The target is shikimate kinase from Flavobacteriales, an enzyme that phosphorylates shikimate on the route to aromatic amino acids. The site is a mostly helical surface where exposed hydrophobic side chains lie among lysines and acidic residues.

Target sequence: MSNTHIIILGYMGCGKSTIAKKLTSVLGFSHVDLDKQIELSIKMSISDFFNINGEIEFRKIEKKILEKSLKSKTQTIISLGGGTPCYYDNMDFILKVSNNVFFINTSLDELTDRLFKEKDSRPLIKSFQSKDSLKEFVAKHLFERIVYYKRSNHTIKDENKSLEDLCNEIISKII

The binder is a 113-residue nanobody (VHH), which starts as: DVQLVESGGGLVQPGGSLRLSCAASESISSDDFMAWYRQGPGEQRELVAVIASDGFTYYADSVKGRFTISRDNAKNMVYLLMSNLRPEDTAVYYCNRDGKGPWGQGTQVTVSS

Predicted complex (target, then binder):
Amino acid sequence: MSNTHIIILGYMGCGKSTIAKKLTSVLGFSHVDLDKQIELSIKMSISDFFNINGEIEFRKIEKKILEKSLKSKTQTIISLGGGTPCYYDNMDFILKVSNNVFFINTSLDELTDRLFKEKDSRPLIKSFQSKDSLKEFVAKHLFERIVYYKRSNHTIKDENKSLEDLCNEIISKII
Amino acid sequence: DVQLVESGGGLVQPGGSLRLSCAASESISSDDFMAWYRQGPGEQRELVAVIASDGFTYYADSVKGRFTISRDNAKNMVYLLMSNLRPEDTAVYYCNRDGKGPWGQGTQVTVSS
């Protein structure tokens, strides 16, 4: 499976889109942000869609758009939503069609720090008043999801590394 | 593949204490989440406690304040100290890394009513 799509996944706050955009500029591939593709398809924000239609309907649409994106013949860098690998057979399908699946494994402290700074723009975590309470939520939520993320072909540890270093590590492992 | 071997279970009266041990066959990575699960008779396996890579701990509401998870990476050990045990705590207890298999045989804890 040469020249398969490059899939960037991980927990919210791990910098998936930032890494994907840097890879795009270095490698010259196109970038697809799956959440943005979903929003284009449903013609509203994901948050509004959840409120109107519920999570089950969102996950059905997410699965369809994921499968469509992965069937493209042009090699593409695809960044996923944090929940995308965790539902249905999505991770199985991803691994069937790509051998370039990268989990960005950001430390619990760094995830918490980034998310706390951004919490007002993220409805799921907006209500947390302290880093300690946010860290407890993130730890539990990440633990529920880590089993899916660690199925990736490669785990990239994001601790004390620059964006350049992370991208160079990813590039060195692409086949 | 890390093999995990649970021990320390037994029969105990309500209000009693037990310390479960989990031995890992290889070094436990600083990046690994370590966890204890339990499975009661006819029940699904449920999460009891997690210890994150940086030492942060999470507990299920049913055991919070009574159970303590800890890890000793130098000895490749994970522990669960269980206090004030109740009949509802009766289960096979499993140690786990990152929420995925393979699962060990577990260790039986029985709290007599």
């Amino acid at each position: 499976m040469s020249n398969t799509h490059i899939i960037i996944l991980g927990y919210m706050g791990c910098g998936k889109s930032t890494i994907a955009k840097k890879l795009t500029s270095v490698l010259g591939f196109s970038h697809v942000d799956l959440d943005k593709q979903i929003e284009l398809s449903i013609k509203m924000s994901i948050s509004d869609f959840f409120n109107i239609n519920g999570e089950i309907e969102f996950r059905k649409i997410e699965k369809k758009i994921l499968e469509k994106s992965l069937k493209s013949k042009t090699q593409t860098i695809i960044s996923l939503g944090g929940g995308t690998p965790c539902y249905y057979d999505n991770m199985d399908f991803i691994l069937k069609v790509s051998n370039n699946v990268f989990f960005i494994n950001t430390s619990l402290d760094e995830l918490t720090d980034r998310l706390f700074k951004e919490k007002d723009s993220r409805p799921l975590i907006k209500s947390f008043q302290s880093k300690d309470s946010l860290k407890e939520f993130v730890a539990k939520h990440l633990f529920e999801r880590i089993v899916y993320y660690k199925r990736s072909n490669h785990t990239i540890k994001d601790e004390n590394k620059s964006l350049e270093d992370l991208c160079n590590e990813i590039i060195s492992k692409i086949i | 593949d890390v093999q995990l071997v649970e021990s320390g279970g037994g029969l105990v009266q309500p209000g009693g204490s037990l310390r479960l041990s989990c031995a890992a066959s290889e070094s436990i990575s600083s990046d690994d989440f370590m966890a204890w699960y339990r499975q009661g008779p006819g029940e699904q396996r449920e999460l009891v406690a997690v210890i994150a890579s940086d030492g942060f701990t999470y507990y299920a509401d049913s055991v919070k304040g009574r159970f303590t998870i800890s890890r000793d990476n130098a000895k490749n050990m994970v522990y669960l100290l269980m206090s004030n045990l109740r009949p509802e705590d009766t289960a096979v207890y499993y140690c786990n890394r990152d929420g995925k298999g393979p699962w060990g045989q577990g260790t039986q804890v029985t709290v007599s009513s």

Residues are numbered sequentially along each chain, not by an antibody scheme. All structures are computed, and every change in binding is a prediction rather than a measurement.

In the starting model, target Phe143 is surrounded by binder Phe33, Ala35, Tyr37, Leu47 and Val50, while target Lys135, Glu136, Lys150 and Lys157 form salt bridges with the nanobody. Each variant is made from, and compared with, the parent sequence, meaning the best design so far.

## Variant 1: Phe56Gln

Binder Phe56, in CDR2, rests against target Leu108, Lys135, Glu136 and Ala139. What happens when glutamine replaces it?

Computed binding goes down sharply, and the nanobody can no longer be placed reliably on the target. A flexible, polar amide is probably a poor substitute for a ring covering nonpolar side chains and the carbon stems of charged ones. Phe56 stays.

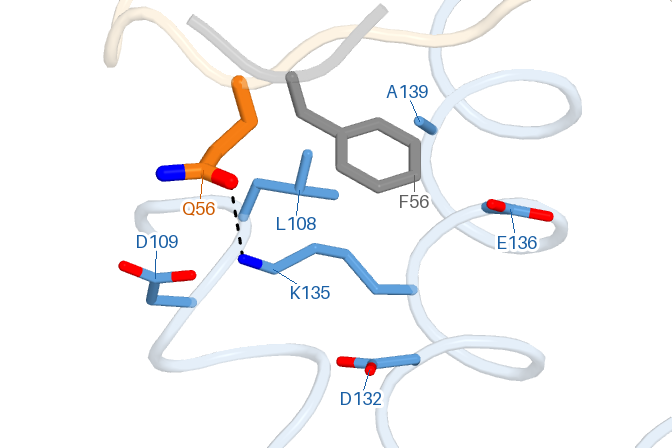
Phe56Gln, with the old side chain gray, the new one orange, and target Leu108, Asp109, Asp132, Lys135, Glu136 and Ala139 blue. The close-ups each come from a single predicted structure, whose polar contacts are dashed; the description keeps to bonds found in a majority of the models.

## Variant 2: Tyr58Asp

Also in CDR2, Tyr58 lies against target Glu136 and Lys140. How does aspartate fare here?

There is a large drop in computed binding, with no dependable model of the complex, so Tyr58 remains. Aspartate could in principle pair with the lysine, but it removes a broad ring and may be repelled by the glutamate.

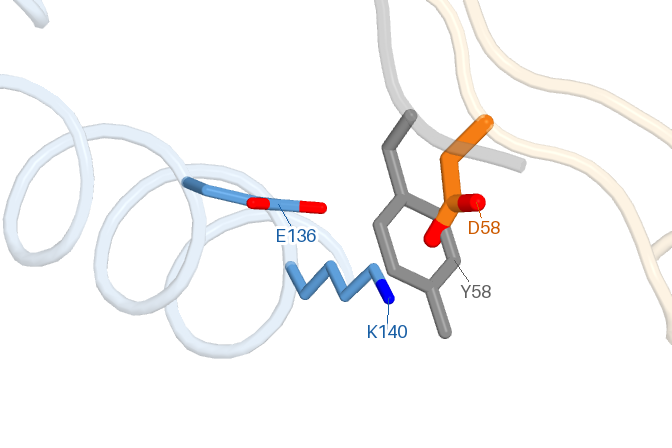
Tyr58Asp beside target Glu136 and Lys140.

## Variant 3: Tyr58Trp + Lys100Ala

Binder Tyr58 contacts target Glu136 and Lys140, and Lys100 in CDR3 contacts target Val147. What follows from enlarging the ring to tryptophan while trimming the lysine to alanine?

Computed binding goes up greatly, and this becomes the parent sequence. Trp58 keeps the same partners, while Ala100 only grazes Val147. The larger ring may cover more surface, or removing a positive charge may help near a hydrophobic patch flanked by lysines. This variant alone cannot divide the credit.

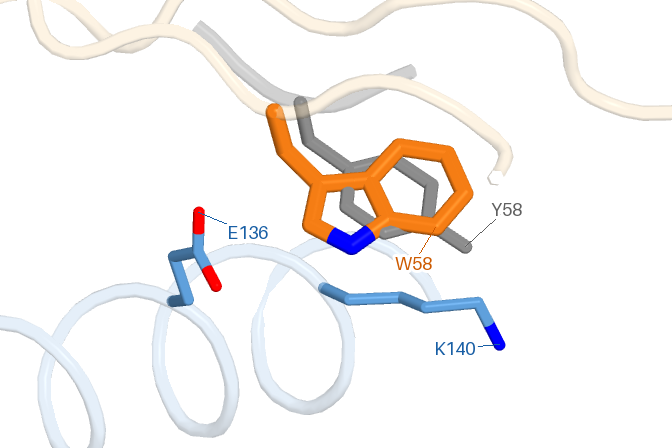
Tyr58Trp with target Glu136 and Lys140.

## Variant 4: Ala35Thr + Val50Leu

Ala35 in CDR1 and Val50 in CDR2 both touch target Phe143. What is the effect of enlarging them to threonine and leucine?

Computed binding goes down, and neither substitution is kept. Both new side chains still meet Phe143. Elsewhere, binder Asp32 gains a hydrogen bond to target Asn105 and contact with Ile146, while binder Asp31 loses its salt bridge to target Lys157. Extra bulk around Phe143 may shift the nanobody, though either substitution could be responsible.

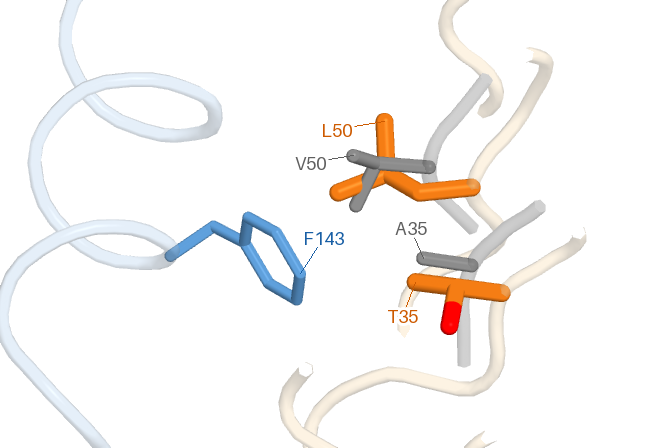
Ala35Thr + Val50Leu around target Phe143.

## Variant 5: Ala52Met

Ala52 in CDR2 hardly reaches target Leu108. What does methionine do in its place?

It sends computed binding up and joins the parent sequence. Met52 settles against target Leu108 and Ala139, although binder Asp54 loses its salt bridge to target Lys135. The long, flexible side chain probably fills hydrophobic space that alanine leaves empty, outweighing the lost charge pair.

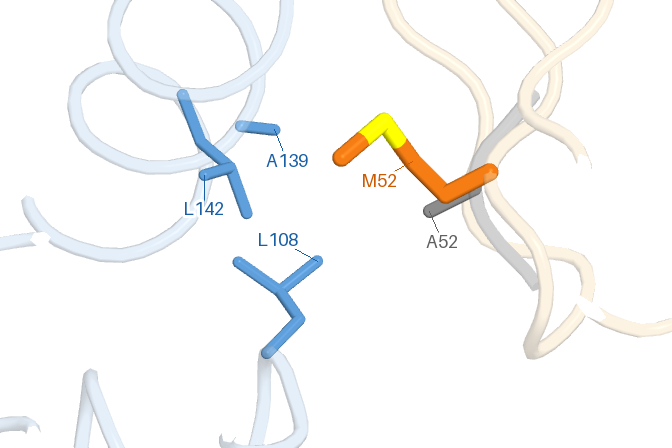
Ala52Met near target Leu108, Ala139 and Leu142.

## Variant 6: Gly99Tyr

Gly99 in CDR3 makes only glancing contact with target Phe143 and Val147. How does the interface respond to tyrosine?

Computed binding falls steeply, so the substitution is dropped. Despite its size, Tyr99 makes no more than the same marginal contacts. These do not explain the loss, though the loop may struggle to accommodate a large ring.

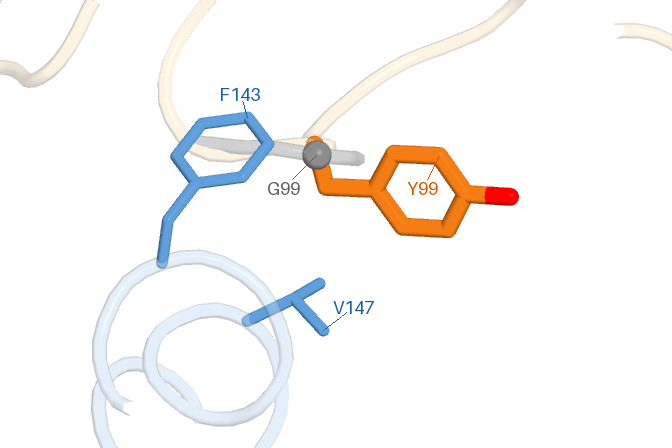
Gly99Tyr with target Phe143 and Val147.

## Variant 7: Phe56Leu + Trp58Glu

In the current parent sequence, Phe56 covers target Leu108, Lys135, Glu136 and Ala139, and binder Trp58 leans on target Lys140. What if they become leucine and glutamate?

Computed binding goes far down, leaving no trustworthy placement of the nanobody, and both rings are retained. Leucine offers less surface, and glutamate brings negative charge near target Glu136. Their effects cannot be separated, but the result agrees with the earlier losses on removing either ring.

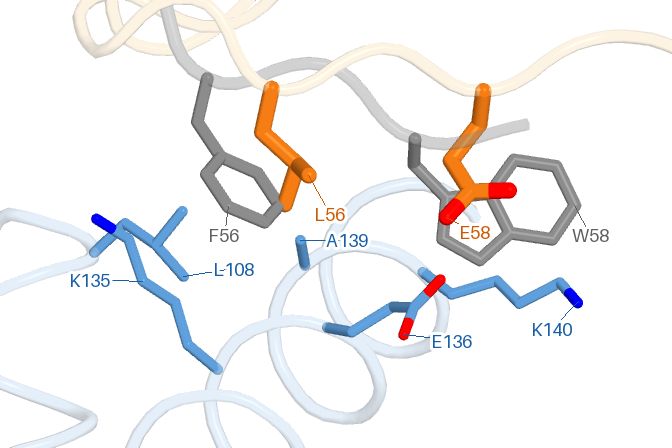
Phe56Leu + Trp58Glu with target Leu108, Lys135, Glu136, Ala139 and Lys140.

## Variant 8: Gly99Asn

Binder Gly99 still only brushes target Phe143 and Val147. What comes of substituting asparagine?

Computed binding goes up, and Asn99 is carried forward. It fits against Phe143 and forms a hydrogen bond to the backbone of target Glu144, while binder Met52 loses contact with target Leu108. A compact amide seems to offer a reach and polar chemistry that neither glycine nor tyrosine supplies here.

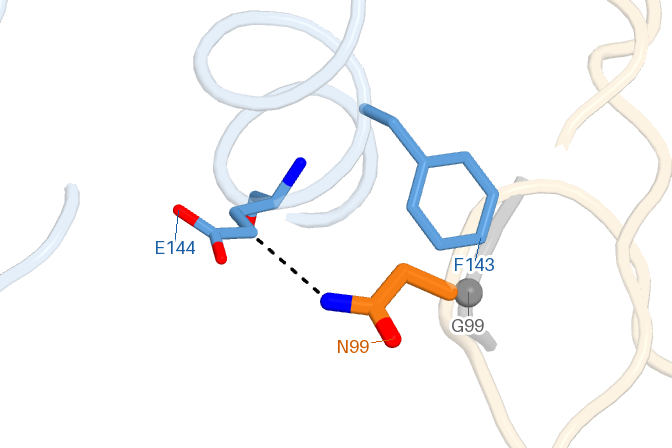
Gly99Asn next to target Phe143 and Glu144.

## Variant 9: Asn99Asp

Binder Asn99 touches target Phe143 and hydrogen-bonds to the Glu144 backbone. How does aspartate, nearly identical in shape, compare?

It takes computed binding down a long way, so Asn99 stays. Asp99 still contacts Phe143, but the hydrogen bond disappears, as does a contact between binder Met52 and target Leu142. The likely reason is that aspartate lacks the amide's hydrogen-bond donor and puts a negative charge near Glu144.

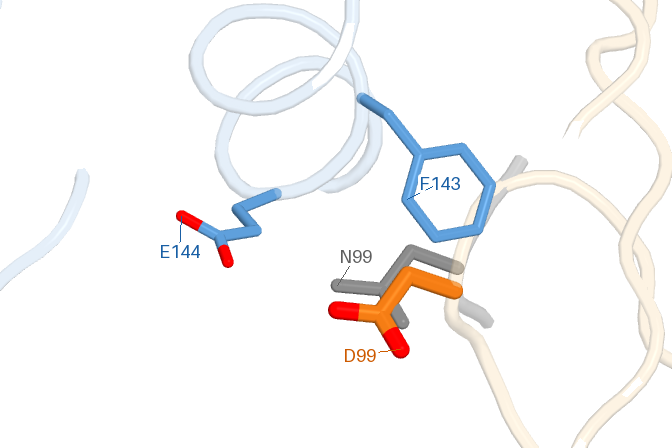
Asn99Asp next to target Phe143 and Glu144.

## Variant 10: Phe33Ile

Phe33 in CDR1 contacts target Leu142, Phe143 and Ile146. What happens when its ring gives way to isoleucine?

Computed binding is about unchanged, and the parent sequence stands. Ile33 keeps Phe143 and Ile146 but loses Leu142. Although this position faces the hydrophobic centre of the site, it apparently does not require an aromatic ring.

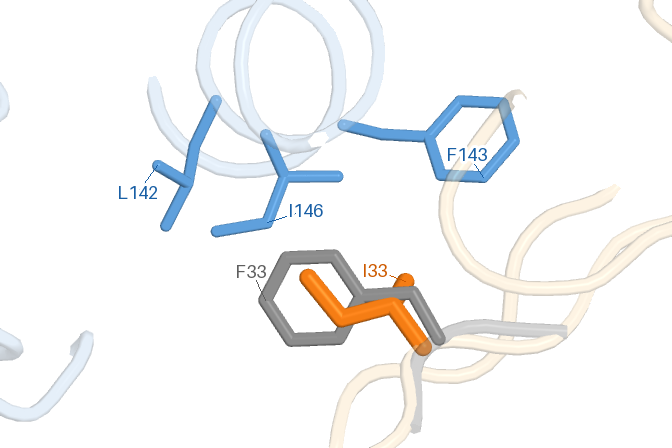
Phe33Ile with target Leu142, Phe143 and Ile146.

## Variant 11: Asp54Asn + Ala100Pro

Asp54 in CDR2 sits near the like charge of target Asp109, and Ala100 in CDR3 now rests on target Val147. What results from asparagine at 54 together with proline at 100?

Computed binding drops heavily, the model gives no reliable arrangement of the complex, and the pair is discarded. Asparagine should ease the charge repulsion, whereas proline restricts the backbone and might distort CDR3. That makes proline a plausible cause, but neither substitution is tested alone.

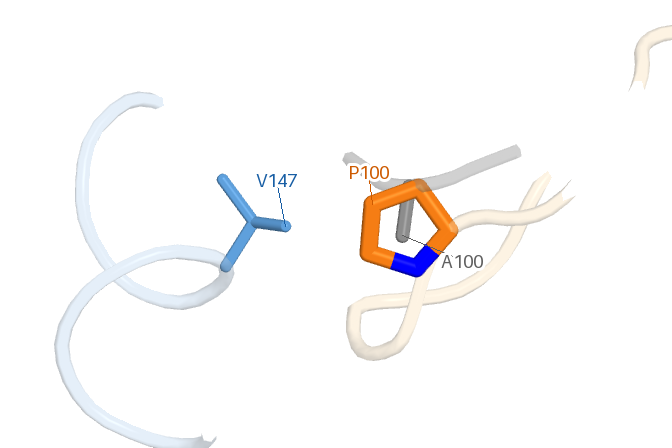
Ala100Pro near target Val147, with the variant laid onto the earlier design's pose.

## Variant 12: Trp58Tyr

Binder Trp58 lies along target Glu136 and Lys140. What does a return to tyrosine do?

Computed binding holds roughly level, and Trp58 is retained. Tyr58 contacts the same residues, so either ring seems to serve. This suggests that Lys100Ala contributes much of the gain in variant 3, although the surrounding sequence has changed since then.

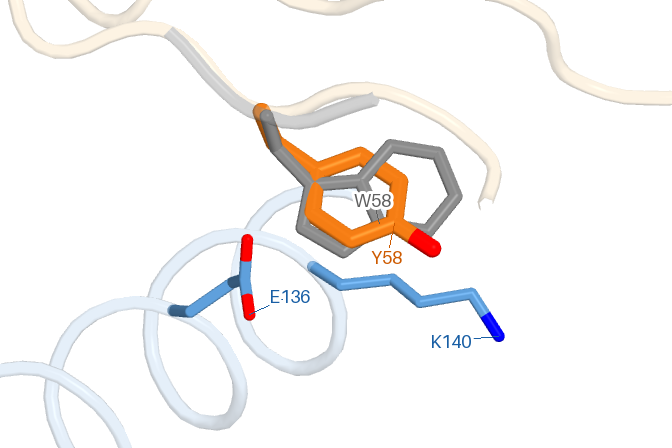
Trp58Tyr beside target Glu136 and Lys140.

## Variant 13: Asp32His + Asn99Gly

Asp32 in CDR1 forms a salt bridge with target Lys150, while binder Asn99 engages target Phe143 and the Glu144 backbone. How do histidine at 32 and glycine at 99 fare together?

Computed binding goes down, and the parent sequence is kept. His32 scarcely meets Lys150, and Gly99 only skims target Phe143 and Val147. Binder Met52 trades target Leu142 for Leu108, and binder Leu47 and Asp98 lose their respective contacts with target Lys140 and Ile146. Undoing the favorable Gly99Asn could account for the decline, so the cost of histidine itself is unclear.

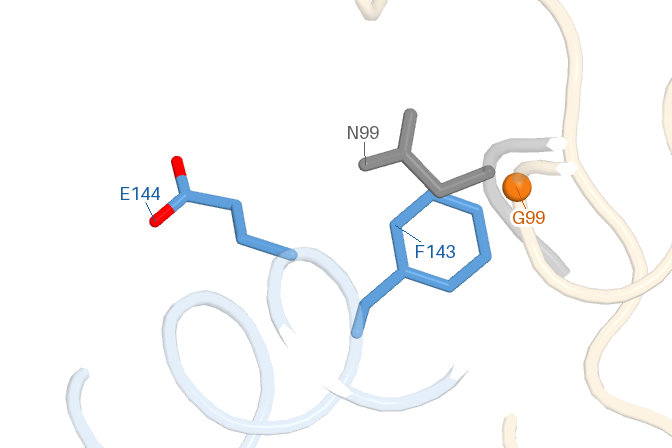
Asn99Gly with target Phe143 and Glu144.

## Variant 14: Asp32Trp

What if binder Asp32, the salt-bridge partner of target Lys150, is the only residue changed and becomes tryptophan?

The result is a steep fall in computed binding, and Asp32 stays. Trp32 finds target Phe103, Asn105 and Ile146, but the salt bridge is gone. Binder Asp31 also loses its backbone hydrogen bond to Lys150, and binder Met52 and Asp98 part from target Leu142 and Ile146, respectively. The new packing apparently cannot repay the lost charge pair and the wider disturbance.

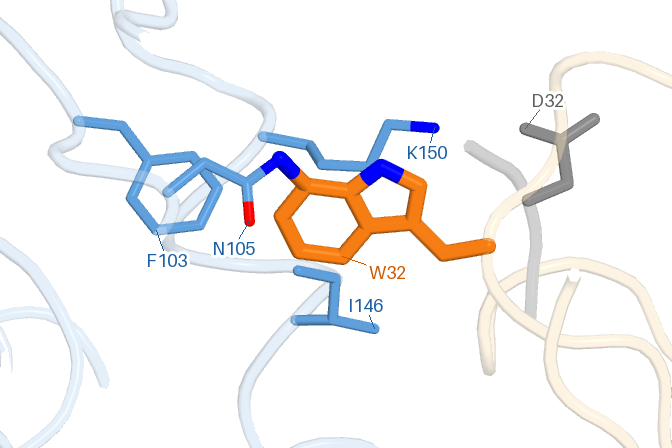
Asp32Trp among target Phe103, Asn105, Ile146 and Lys150.

## Variant 15: Phe33Glu

Binder Phe33 faces the nonpolar target residues Leu142, Phe143 and Ile146. What is the effect of glutamate there?

Computed binding hardly moves, and Phe33 remains. Glu33 keeps only Phe143, and binder Asp98 loses contact with Ile146. The contacts do not explain this tolerance, but perhaps the glutamate's carbon stem meets the target ring while its charge stays in water.

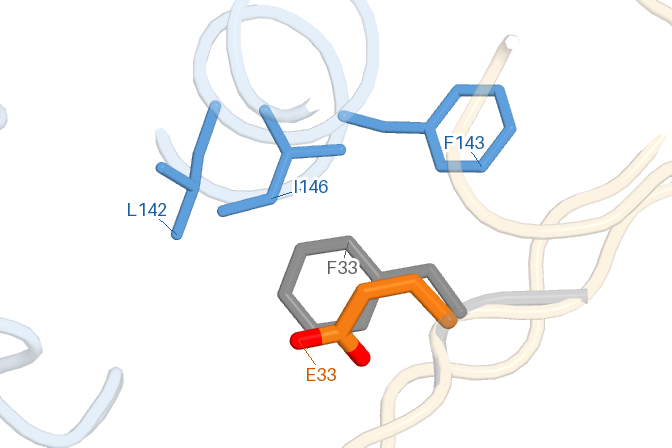
Phe33Glu with target Leu142, Phe143 and Ile146.

## Variant 16: Ala100Tyr

Binder Ala100 sits against target Val147. How does the much larger tyrosine compare?

There is no appreciable change in computed binding, so Ala100 is kept. Tyr100 contacts the same valine and gains no other partner. The position probably lies at an open edge, where extra bulk can point toward solvent.

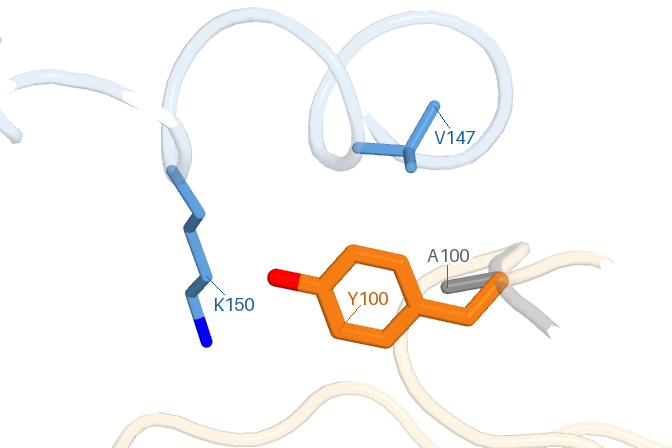
Ala100Tyr near target Val147 and Lys150.

## Variant 17: Ala35Gly

Binder Ala35 touches target Phe143. What happens when glycine removes its methyl group?

Computed binding stays about the same, and the substitution is not adopted. Gly35 has little contact with Phe143, while binder Asn99 gains packing against target Glu144. The methyl group seems dispensable, perhaps because other binder residues still surround the target ring.

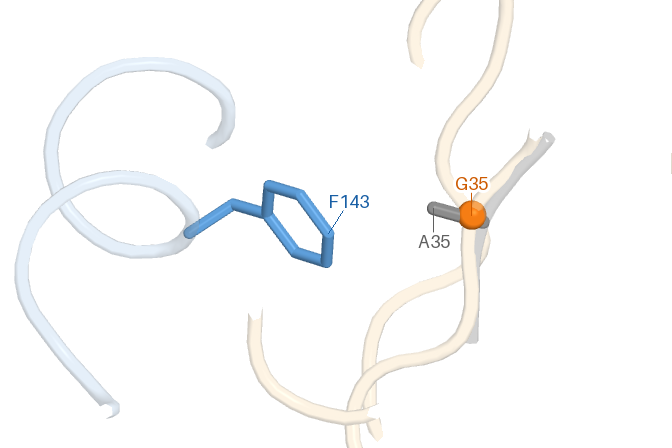
Ala35Gly beside target Phe143.

## The final design and what the target favors

The best design is variant 8, which carries Ala52Met + Tyr58Trp + Gly99Asn + Lys100Ala. Its computed binding is far above that of the starting nanobody, and its interface is predicted with confidence.

Final sequence: DVQLVESGGGLVQPGGSLRLSCAASESISSDDFMAWYRQGPGEQRELVAVIMSDGFTWYADSVKGRFTISRDNAKNMVYLLMSNLRPEDTAVYYCNRDNAGPWGQGTQVTVSS

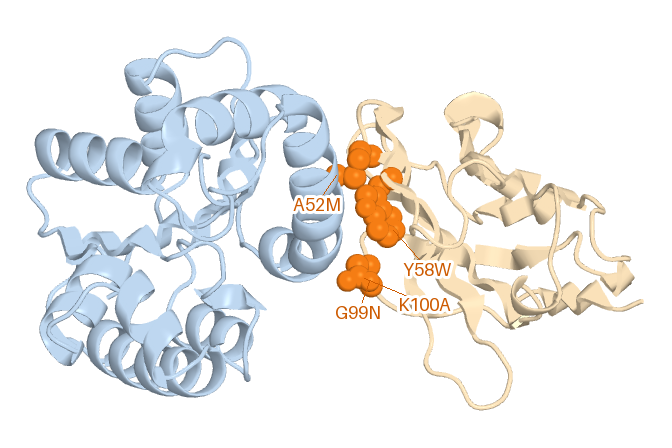
The whole final complex, with the target pale blue, the binder pale orange and the side chains that differ from the start as orange spheres.

The predictions favor broad, largely nonpolar side chains in CDR2. These are phenylalanine at 56 over target Leu108, Lys135, Glu136 and Ala139, tryptophan or tyrosine at 58 along target Glu136 and Lys140, and methionine at 52 reaching target Ala139 and Leu142. They also favor specific polar partners: asparagine at binder position 99 for the target Glu144 backbone, and aspartate at 32 for target Lys150.

Other binder positions are more permissive in the models. Position 33 accepts phenylalanine, isoleucine or glutamate, 35 accepts alanine or glycine, and 100 accepts alanine or tyrosine.

The predictions argue against removing the rings at 56 and 58, placing tyrosine or aspartate at 99, or putting tryptophan at 32. They also disfavor Ala35Thr + Val50Leu and Asp54Asn + Ala100Pro, although that evidence applies to each pair as a whole.